# Editing a minibinder against glutathione peroxidase

The target was glutathione peroxidase, or possibly one domain of it, and the binder was a 63-residue helical minibinder. All structures and outcomes here were predicted by computer, not measured.

Target sequence: MPTLPPLKVKRADGSQMDLAECRGKLLLLVNTASECGYTRQYAGLQELHEMFGPDRLVVLAFPCNQFGNQEPGSEAEIAAFCESRFAIRFPLMAKVDVNGPDADPLWRWLTLADSEWPQPVKWNFTKFLLDRQGRLVKRYEPVVEPWEIAEDIRALLPAR

Starting design: VGRELLDDPEFRSAFDREFGMRLAESPELARKYFGQGPSFDAAVEAYLETPEGQALYDELAAR

Structure prediction before any mutation:
């Protein structure tokens, strides 16, 4: 499996995050939306952050408006929503495209990393789990609840 | 037959939104359609072959 290349991602406030800062930790990368039937999953994502983070797991939410136009708001509106409805404490990123010619470089890499052919993101709340070396371990379709991922996270963490 | 409105971006977005909400409400439906084919477009095409999918199309077309 190829390793995550040197990439920076933009936070909702416009500041940059160097993904090298996450070295030695698991990464759970999720494309998100505020007006989706799966938006309730923010609560479970926060629970994973509380259970494992930030020392062992970093959860990153990437708002995306490409599926059903379910994330129309500005970064400020999205951040306010996440804080008020779900008390999110993991990083919220700037809005990105995950598919197509303008896809964010991270998301372009994710959709190509484990396939000879591109497998685009299918809908809101698709998740990608990377191990402590930055290798893509697993992709989860939207139906998979965050609590179902906790076992896979535990399996990738050091014993004891 | 009669799927021309999917070429209208506003209609397509409305269809996708309603179908997506149905998927979010039914894990069984979601496993079927997110597990089939390489894309969401493929899921939409498969759903339109069902009476439920055609009924959704017809309902939105009547608006």
């Amino acid at each position: 499996m190829p390793t995550l290349p040197p990439l920076k991602v933009k936070r909702a406030d416009g500041s940059q995050m160097d993904l090298a800062e996450c070295r030695g930790k698991l990464l759970l990368l999720v494309n998100t939306a505020s007006e989706c039937g799966y938006t309730r999953q923010y609560a479970g994502l926060q629970e994973l952050h509380e259970m494992f983070g930030p020392d062992r797991l970093v959860v990153l939410a990437f708002p995306c408006n490409q599926f059903g136009n379910q994330e129309p708001g500005s970064e400020a509106e999205i951040a306010a929503f996440c804080e008020s409805r779900f008390a999110i404490r993991f990083p919220l990123m700037a809005k990105v495209d995950v598919n197509g010619p303008d896809a964010d470089p991270l998301w372009r890499w994710l959709t190509l990393a484990d396939s000879e052919w591109p497998q685009p993101v299918k809908w809101n709340f698709t998740k990608f789990l990377l191990d402590r070396q930055g290798r893509l371990v697993k992709r989860y379709e939207p139906v998979v609840e965050p609590w179902e991922i906790a076992e896979d996270i535990r399996a990738l963490l050091p014993a004891r | 037959v009669g799927r021309e409105l999917l070429d209208d971006p506003e209609f397509r977005s409305a269809f996708d939104r309603e179908f997506g909400m149905r998927l979010a409400e039914s894990p069984e439906l979601a496993r079927k359609y997110f597990g089939q084919g390489p894309s969401f477009d493929a899921a939409v095409e498969a759903y339109l072959e069902t009476p439920e999918g055609q009924a959704l199309y017809d309902e939105l077309a009547a608006r």

The binder sat mostly against target loops. On helix 1, S13 hydrogen-bonded to target N69, while R17 formed a salt bridge with target E35 and hydrogen bonds to the G68 and N69 backbone. Binder M21, L23 and A24 met target G37 and Y38. On helix 2, A30 and R31 rested on target V143, and F34 lay against Y38, W123, E141 and P142. Binder D16 and helix 3's F40 both touched target W123, and the backbones of binder F34 and G37 bonded to target K122.

## Trial 1: R17S

With R17S, predicted affinity fell sharply, and the model could not place the binder reliably. Arginine had reached from helix 1 to target E35, G68, N69 and Q70. Serine is short and uncharged, and probably could not replace those contacts.

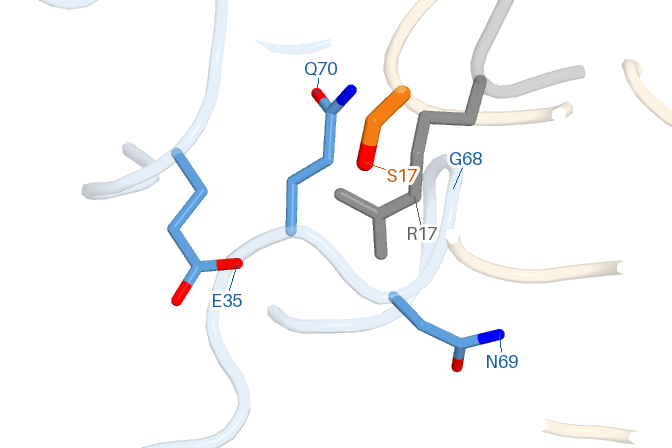
R17S near target E35, G68, N69 and Q70, with the old side chain gray, the new one orange and target residues blue. Each close-up shows one of several predicted models, with close polar atoms joined by dashes; only those that persist from model to model count as bonds in the text.

## Trial 2: D16R+E18N+S39D

D16R+E18N+S39D was far inferior by the score, with no dependable pose. Binder D16 had leaned on target W123, E18 had no stable contact, and S39 only grazed P120 and K122. All three edits altered charge, and their effects could not be separated.

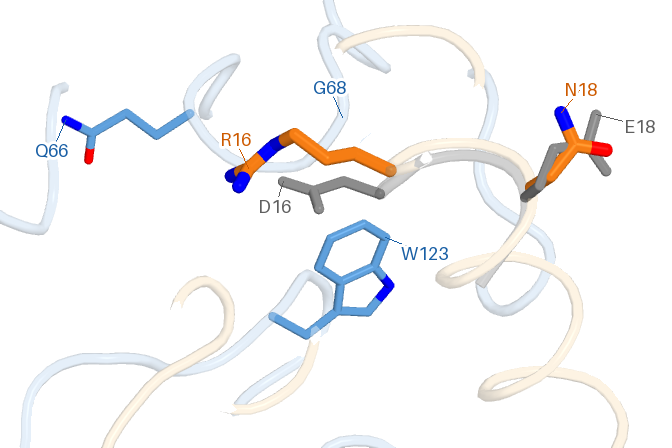
D16R and E18N with target Q66, G68 and W123.

## Trial 3: A24S+F34L+G35D

The modelled interface improved with A24S+F34L+G35D, which became the running best. Binder S24 stayed against target G37 and Y38 and added a backbone hydrogen bond to R40. L34 gave up phenylalanine's contacts with Y38, W123 and E141, but kept P142 and the backbone bond to K122, against which it now also packed.

Unlike the glycine it replaced, D35 engaged the target, bonding to K122 through its backbone and lying against E141 despite their like charges. Binder P27 also reached target V143. No single edit could be credited.

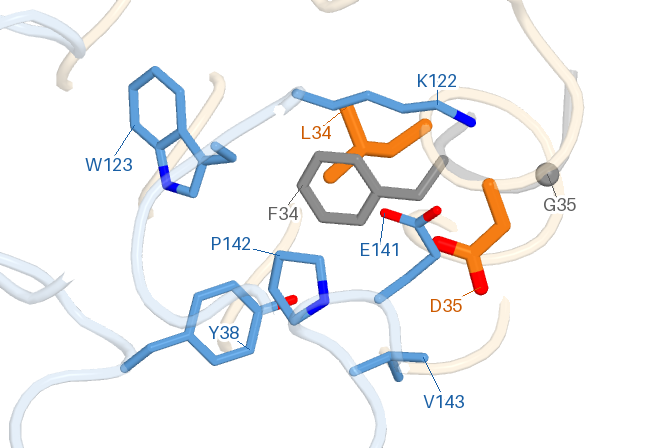
F34L and G35D with target Y38, K122, W123, E141, P142 and V143.

## Trial 4: G37W

Predicted affinity decreased with G37W. This binder loop position kept its backbone bond to target K122, but the indole added no contact. Binder L34 traded packing on K122 for W123, and D35 lost its K122 bond while moving away from E141's charge. The bulky ring may have disturbed the neighbouring backbone.

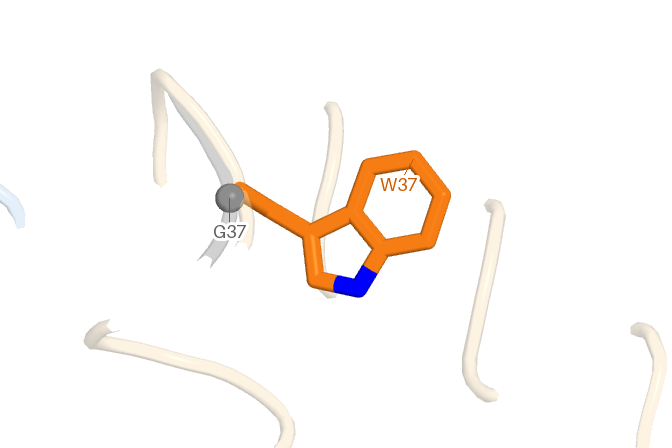
G37W, with no target residue close enough to be drawn.

## Trial 5: F40L

F40L raised predicted affinity and joined the running best. Leucine on helix 3 packed against target W123, as phenylalanine had. Binder L34 now touched W123 too, while R17 stopped packing on G68. A smaller hydrophobic side chain perhaps let both leucines settle around the tryptophan.

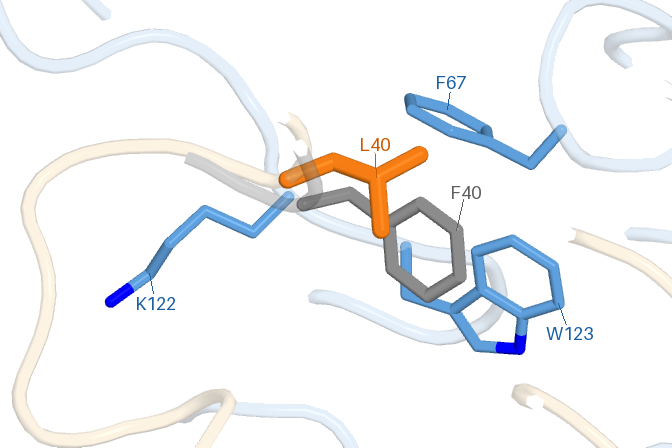
F40L with target F67, K122 and W123.

## Trial 6: L34I

L34I left the modelled interface about level and was not kept. Isoleucine preserved the bond and packing with target K122, but touched E141 instead of W123 and P142. Binder P27 lost V143, and D35 lost both its K122 bond and its proximity to E141's charge. These changes may have offset one another.

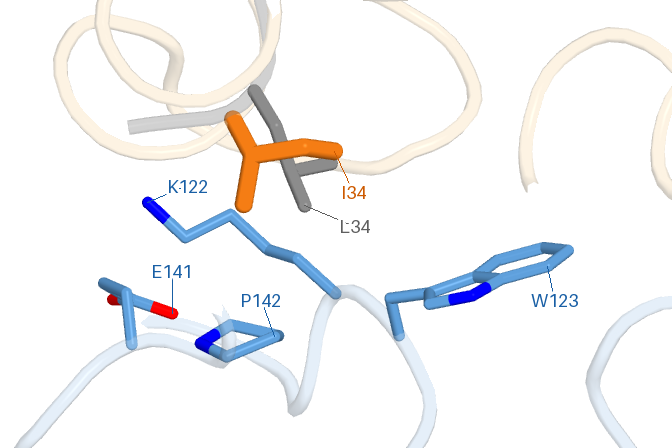
L34I with target K122, W123, E141 and P142.

## Trial 7: G20R+A30N+L40R

Under G20R+A30N+L40R, the modelled interface deteriorated severely and the binder's placement became uncertain. Binder G20 had skimmed target W123, L40 had packed on it, and A30 had rested on V143. Two long cations near W123 and K122 could bring crowding and repulsion, while asparagine is a polar partner for valine. Any of these might have contributed.

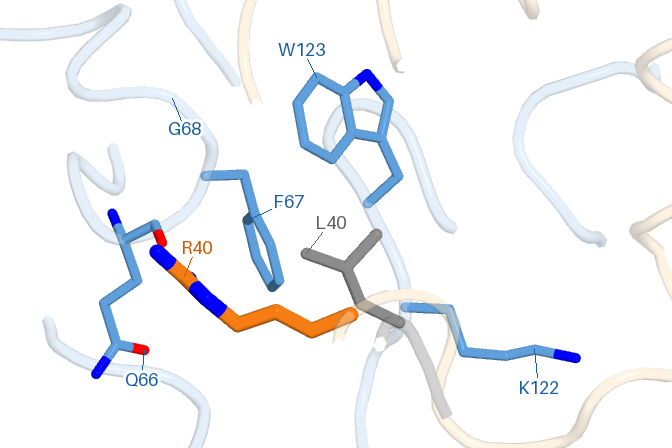
L40R, laid onto the earlier design's pose, with target Q66, F67, G68, K122 and W123.

## Trial 8: L23V+R31D+L34E

Predicted affinity dropped steeply with L23V+R31D+L34E, and no credible pose emerged. Binder L23 had bonded through its backbone to target Y38, R31 had lain on V143, and L34 against K122, W123 and P142. Placing two more acids near this partly nonpolar patch and target E141 was plausibly costly, though the valine could also have mattered.

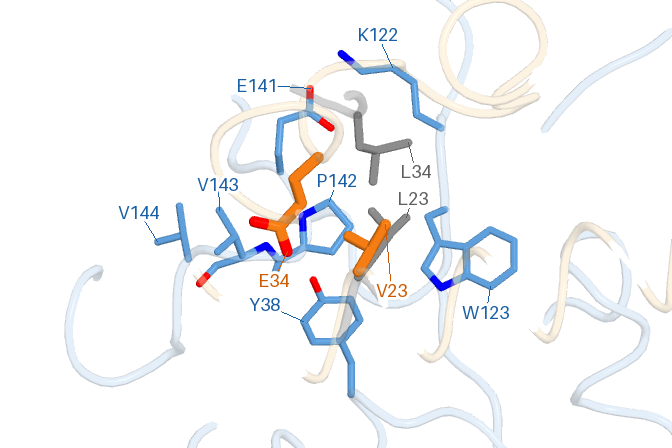
L34E and L23V, laid onto the earlier design's pose, with target Y38, K122, W123, E141, P142, V143 and V144.

## Trial 9: S24N

S24N alone made the design much inferior by the score, leaving its position unresolved. Alanine and serine had both fitted here against target G37 and Y38. Asparagine's larger amide probably lacked room where helix 1 approached the target so closely.

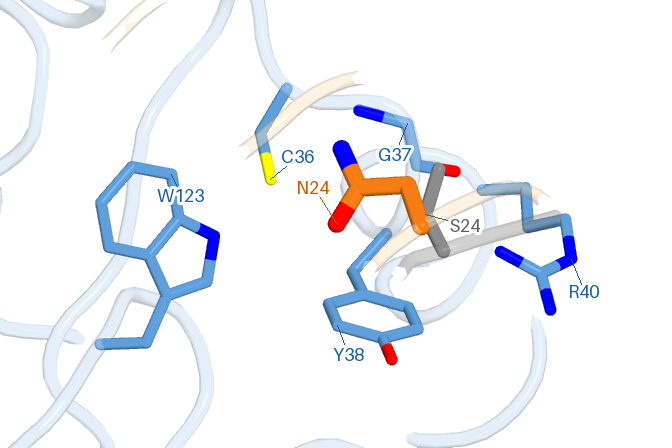
S24N with target C36, G37, Y38, R40 and W123.

## Trial 10: D35K

D35K caused a large decrease in predicted affinity. Aspartate had bonded through its backbone to target K122 and packed on E141, whereas lysine only brushed them, and the pose shifted. Although lysine might seem the natural partner for E141, its positive charge may have been unwelcome beside K122.

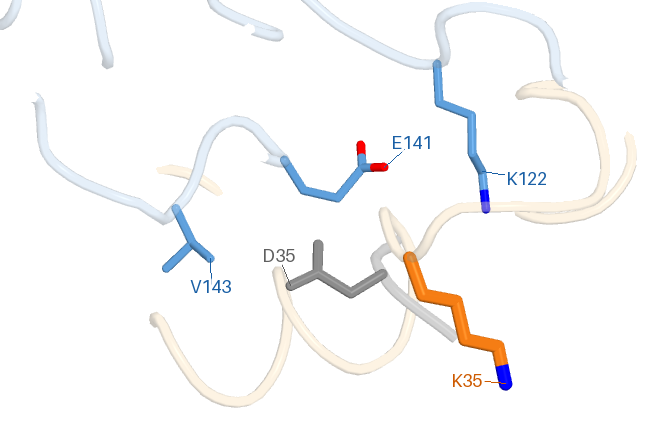
D35K with target K122, E141 and V143.

## Trial 11: D16N+M21Q+L40T

The modelled interface deteriorated greatly with D16N+M21Q+L40T. Binder N16 and T40 still touched target W123, and T40 added a hydrogen bond to the K122 backbone. Q21, however, had little of methionine's contact with target G37. Losing nonpolar surface at two positions may have outweighed the new bond, but the edits were not tested separately.

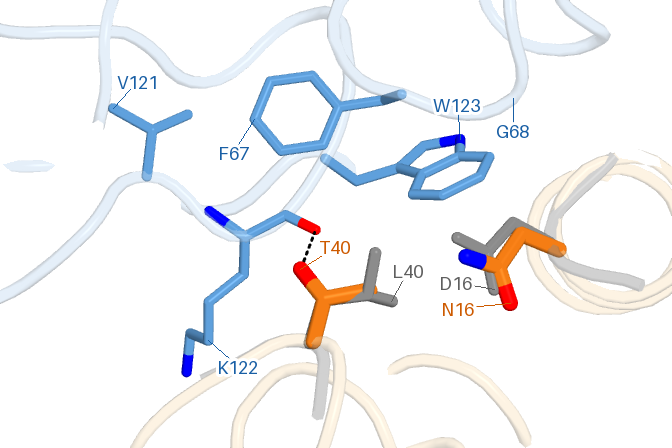
L40T and D16N with target F67, G68, V121, K122 and W123.

## Trial 12: P38I

With P38I, predicted affinity fell a long way. The binder's loop proline had only grazed target Q119, P120 and K122. Isoleucine gained a backbone bond to K122, and binder Q36 picked up Q119, K122 and E141. Meanwhile P27 lost V143, L34 stopped packing on K122, and D35 moved from E141's charge. The loop seemed to rearrange at the expense of helix 2.

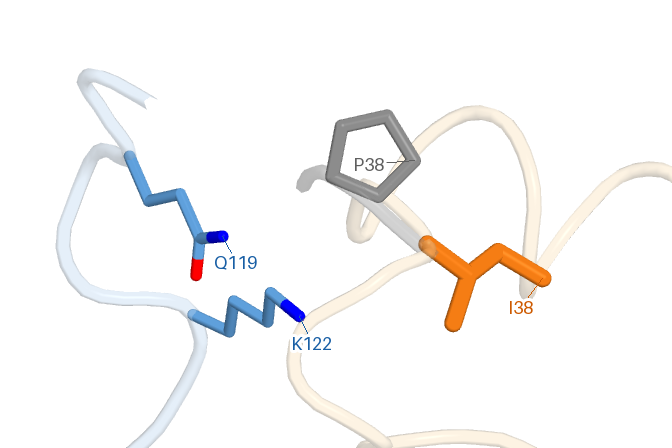
P38I with target Q119 and K122.

## Trial 13: G37A

G37A was superior by the score and was carried into the running best. The backbone bond to target K122 persisted, binder R17 regained packing on G68, and L34 lost W123. These shifts did not clearly explain the gain. A methyl group may have steadied the loop without tryptophan's bulk.

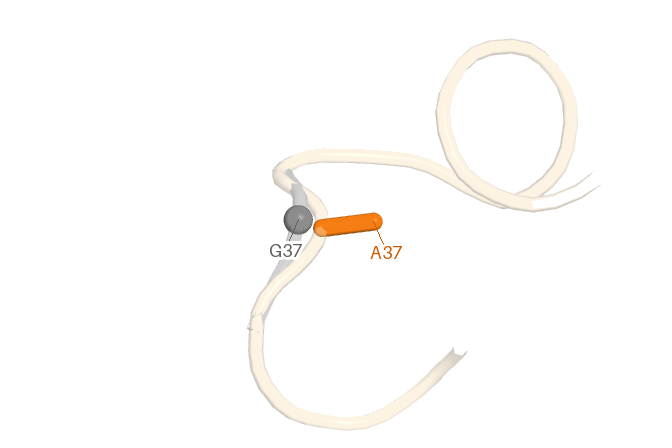
G37A, with no target residue near enough to be shown.

## Trial 14: D16Y+L34Y+S39Q

Predicted affinity decreased heavily for D16Y+L34Y+S39Q, which had no trustworthy pose. Binder D16 had touched target W123, L34 had met K122 and P142, and S39 had lain at the edge of P120 and K122. All three side chains grew, so crowding was possible, although position 34 had earlier accommodated phenylalanine.

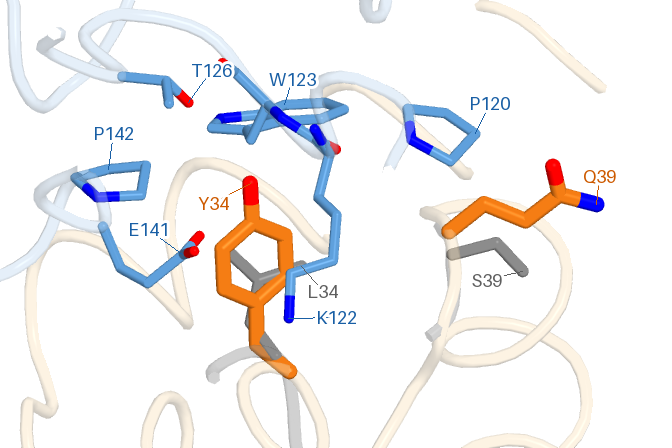
L34Y and S39Q with target P120, K122, W123, T126, E141 and P142.

## Trial 15: S13H

S13H made no appreciable difference to predicted affinity and was not adopted. Serine on helix 1 had hydrogen-bonded to target N69 and the G68 backbone, while histidine simply packed on N69. Ring contact apparently compensated for the lost bonds.

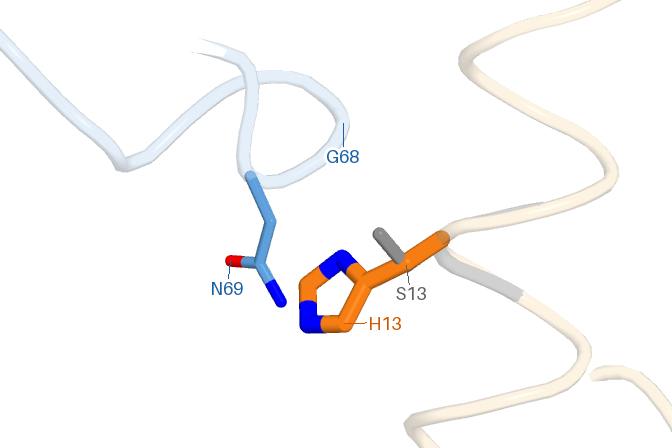
S13H with target G68 and N69.

## Trial 16: P38L

The modelled interface held steady with P38L, so the running best stood. Like proline, leucine made only glancing contact with target Q119, P120 and K122. Proline was therefore dispensable, and isoleucine's penalty may have come from branching next to the loop backbone.

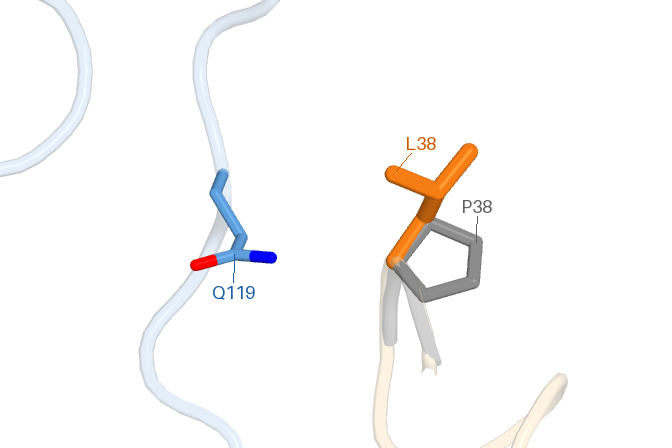
P38L with target Q119.

## The overall best design

The best design carried A24S+F34L+G35D+G37A+F40L. It was far superior to the start by the score, with a confidently predicted interface.

Final design: VGRELLDDPEFRSAFDREFGMRLSESPELARKYLDQAPSLDAAVEAYLETPEGQALYDELAAR

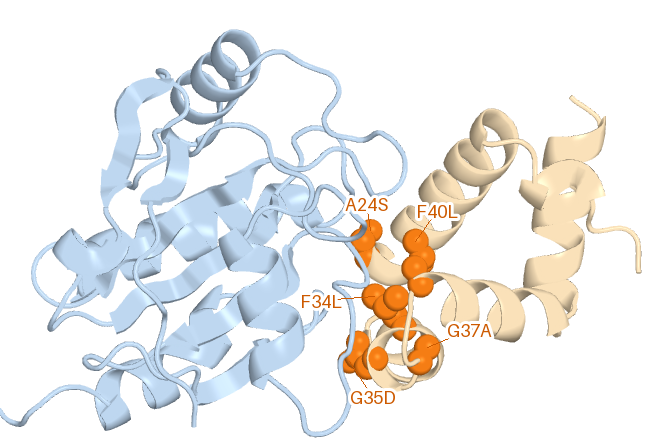
The whole final complex, with the target pale blue, the binder pale orange and side chains that differ from the start as orange spheres.

## What this target wants

Along helix 1, the predictions favored arginine over serine at binder position 17, against target G68 and Q70, although its original salt bridge was absent from the final model. Position 24 suited a small residue against target G37 and Y38, flanked by M21 and the backbone bond from L23. Position 13 accepted serine or histidine.

Target K122 and W123 formed the other main anchor. The predictions favored leucine or isoleucine at binder position 34, aspartate over lysine at 35 and alanine at 37, with all three backbones bonding to K122 in the best design. Leucine was preferred to phenylalanine at 40, beside W123, while binder P27, A30 and R31 covered target V143.

The predictions argued against asparagine at binder position 24, tryptophan at 37 and isoleucine at 38. Combinations that put charged or polar groups on the nonpolar contacts also fared badly, though individual blame remained uncertain.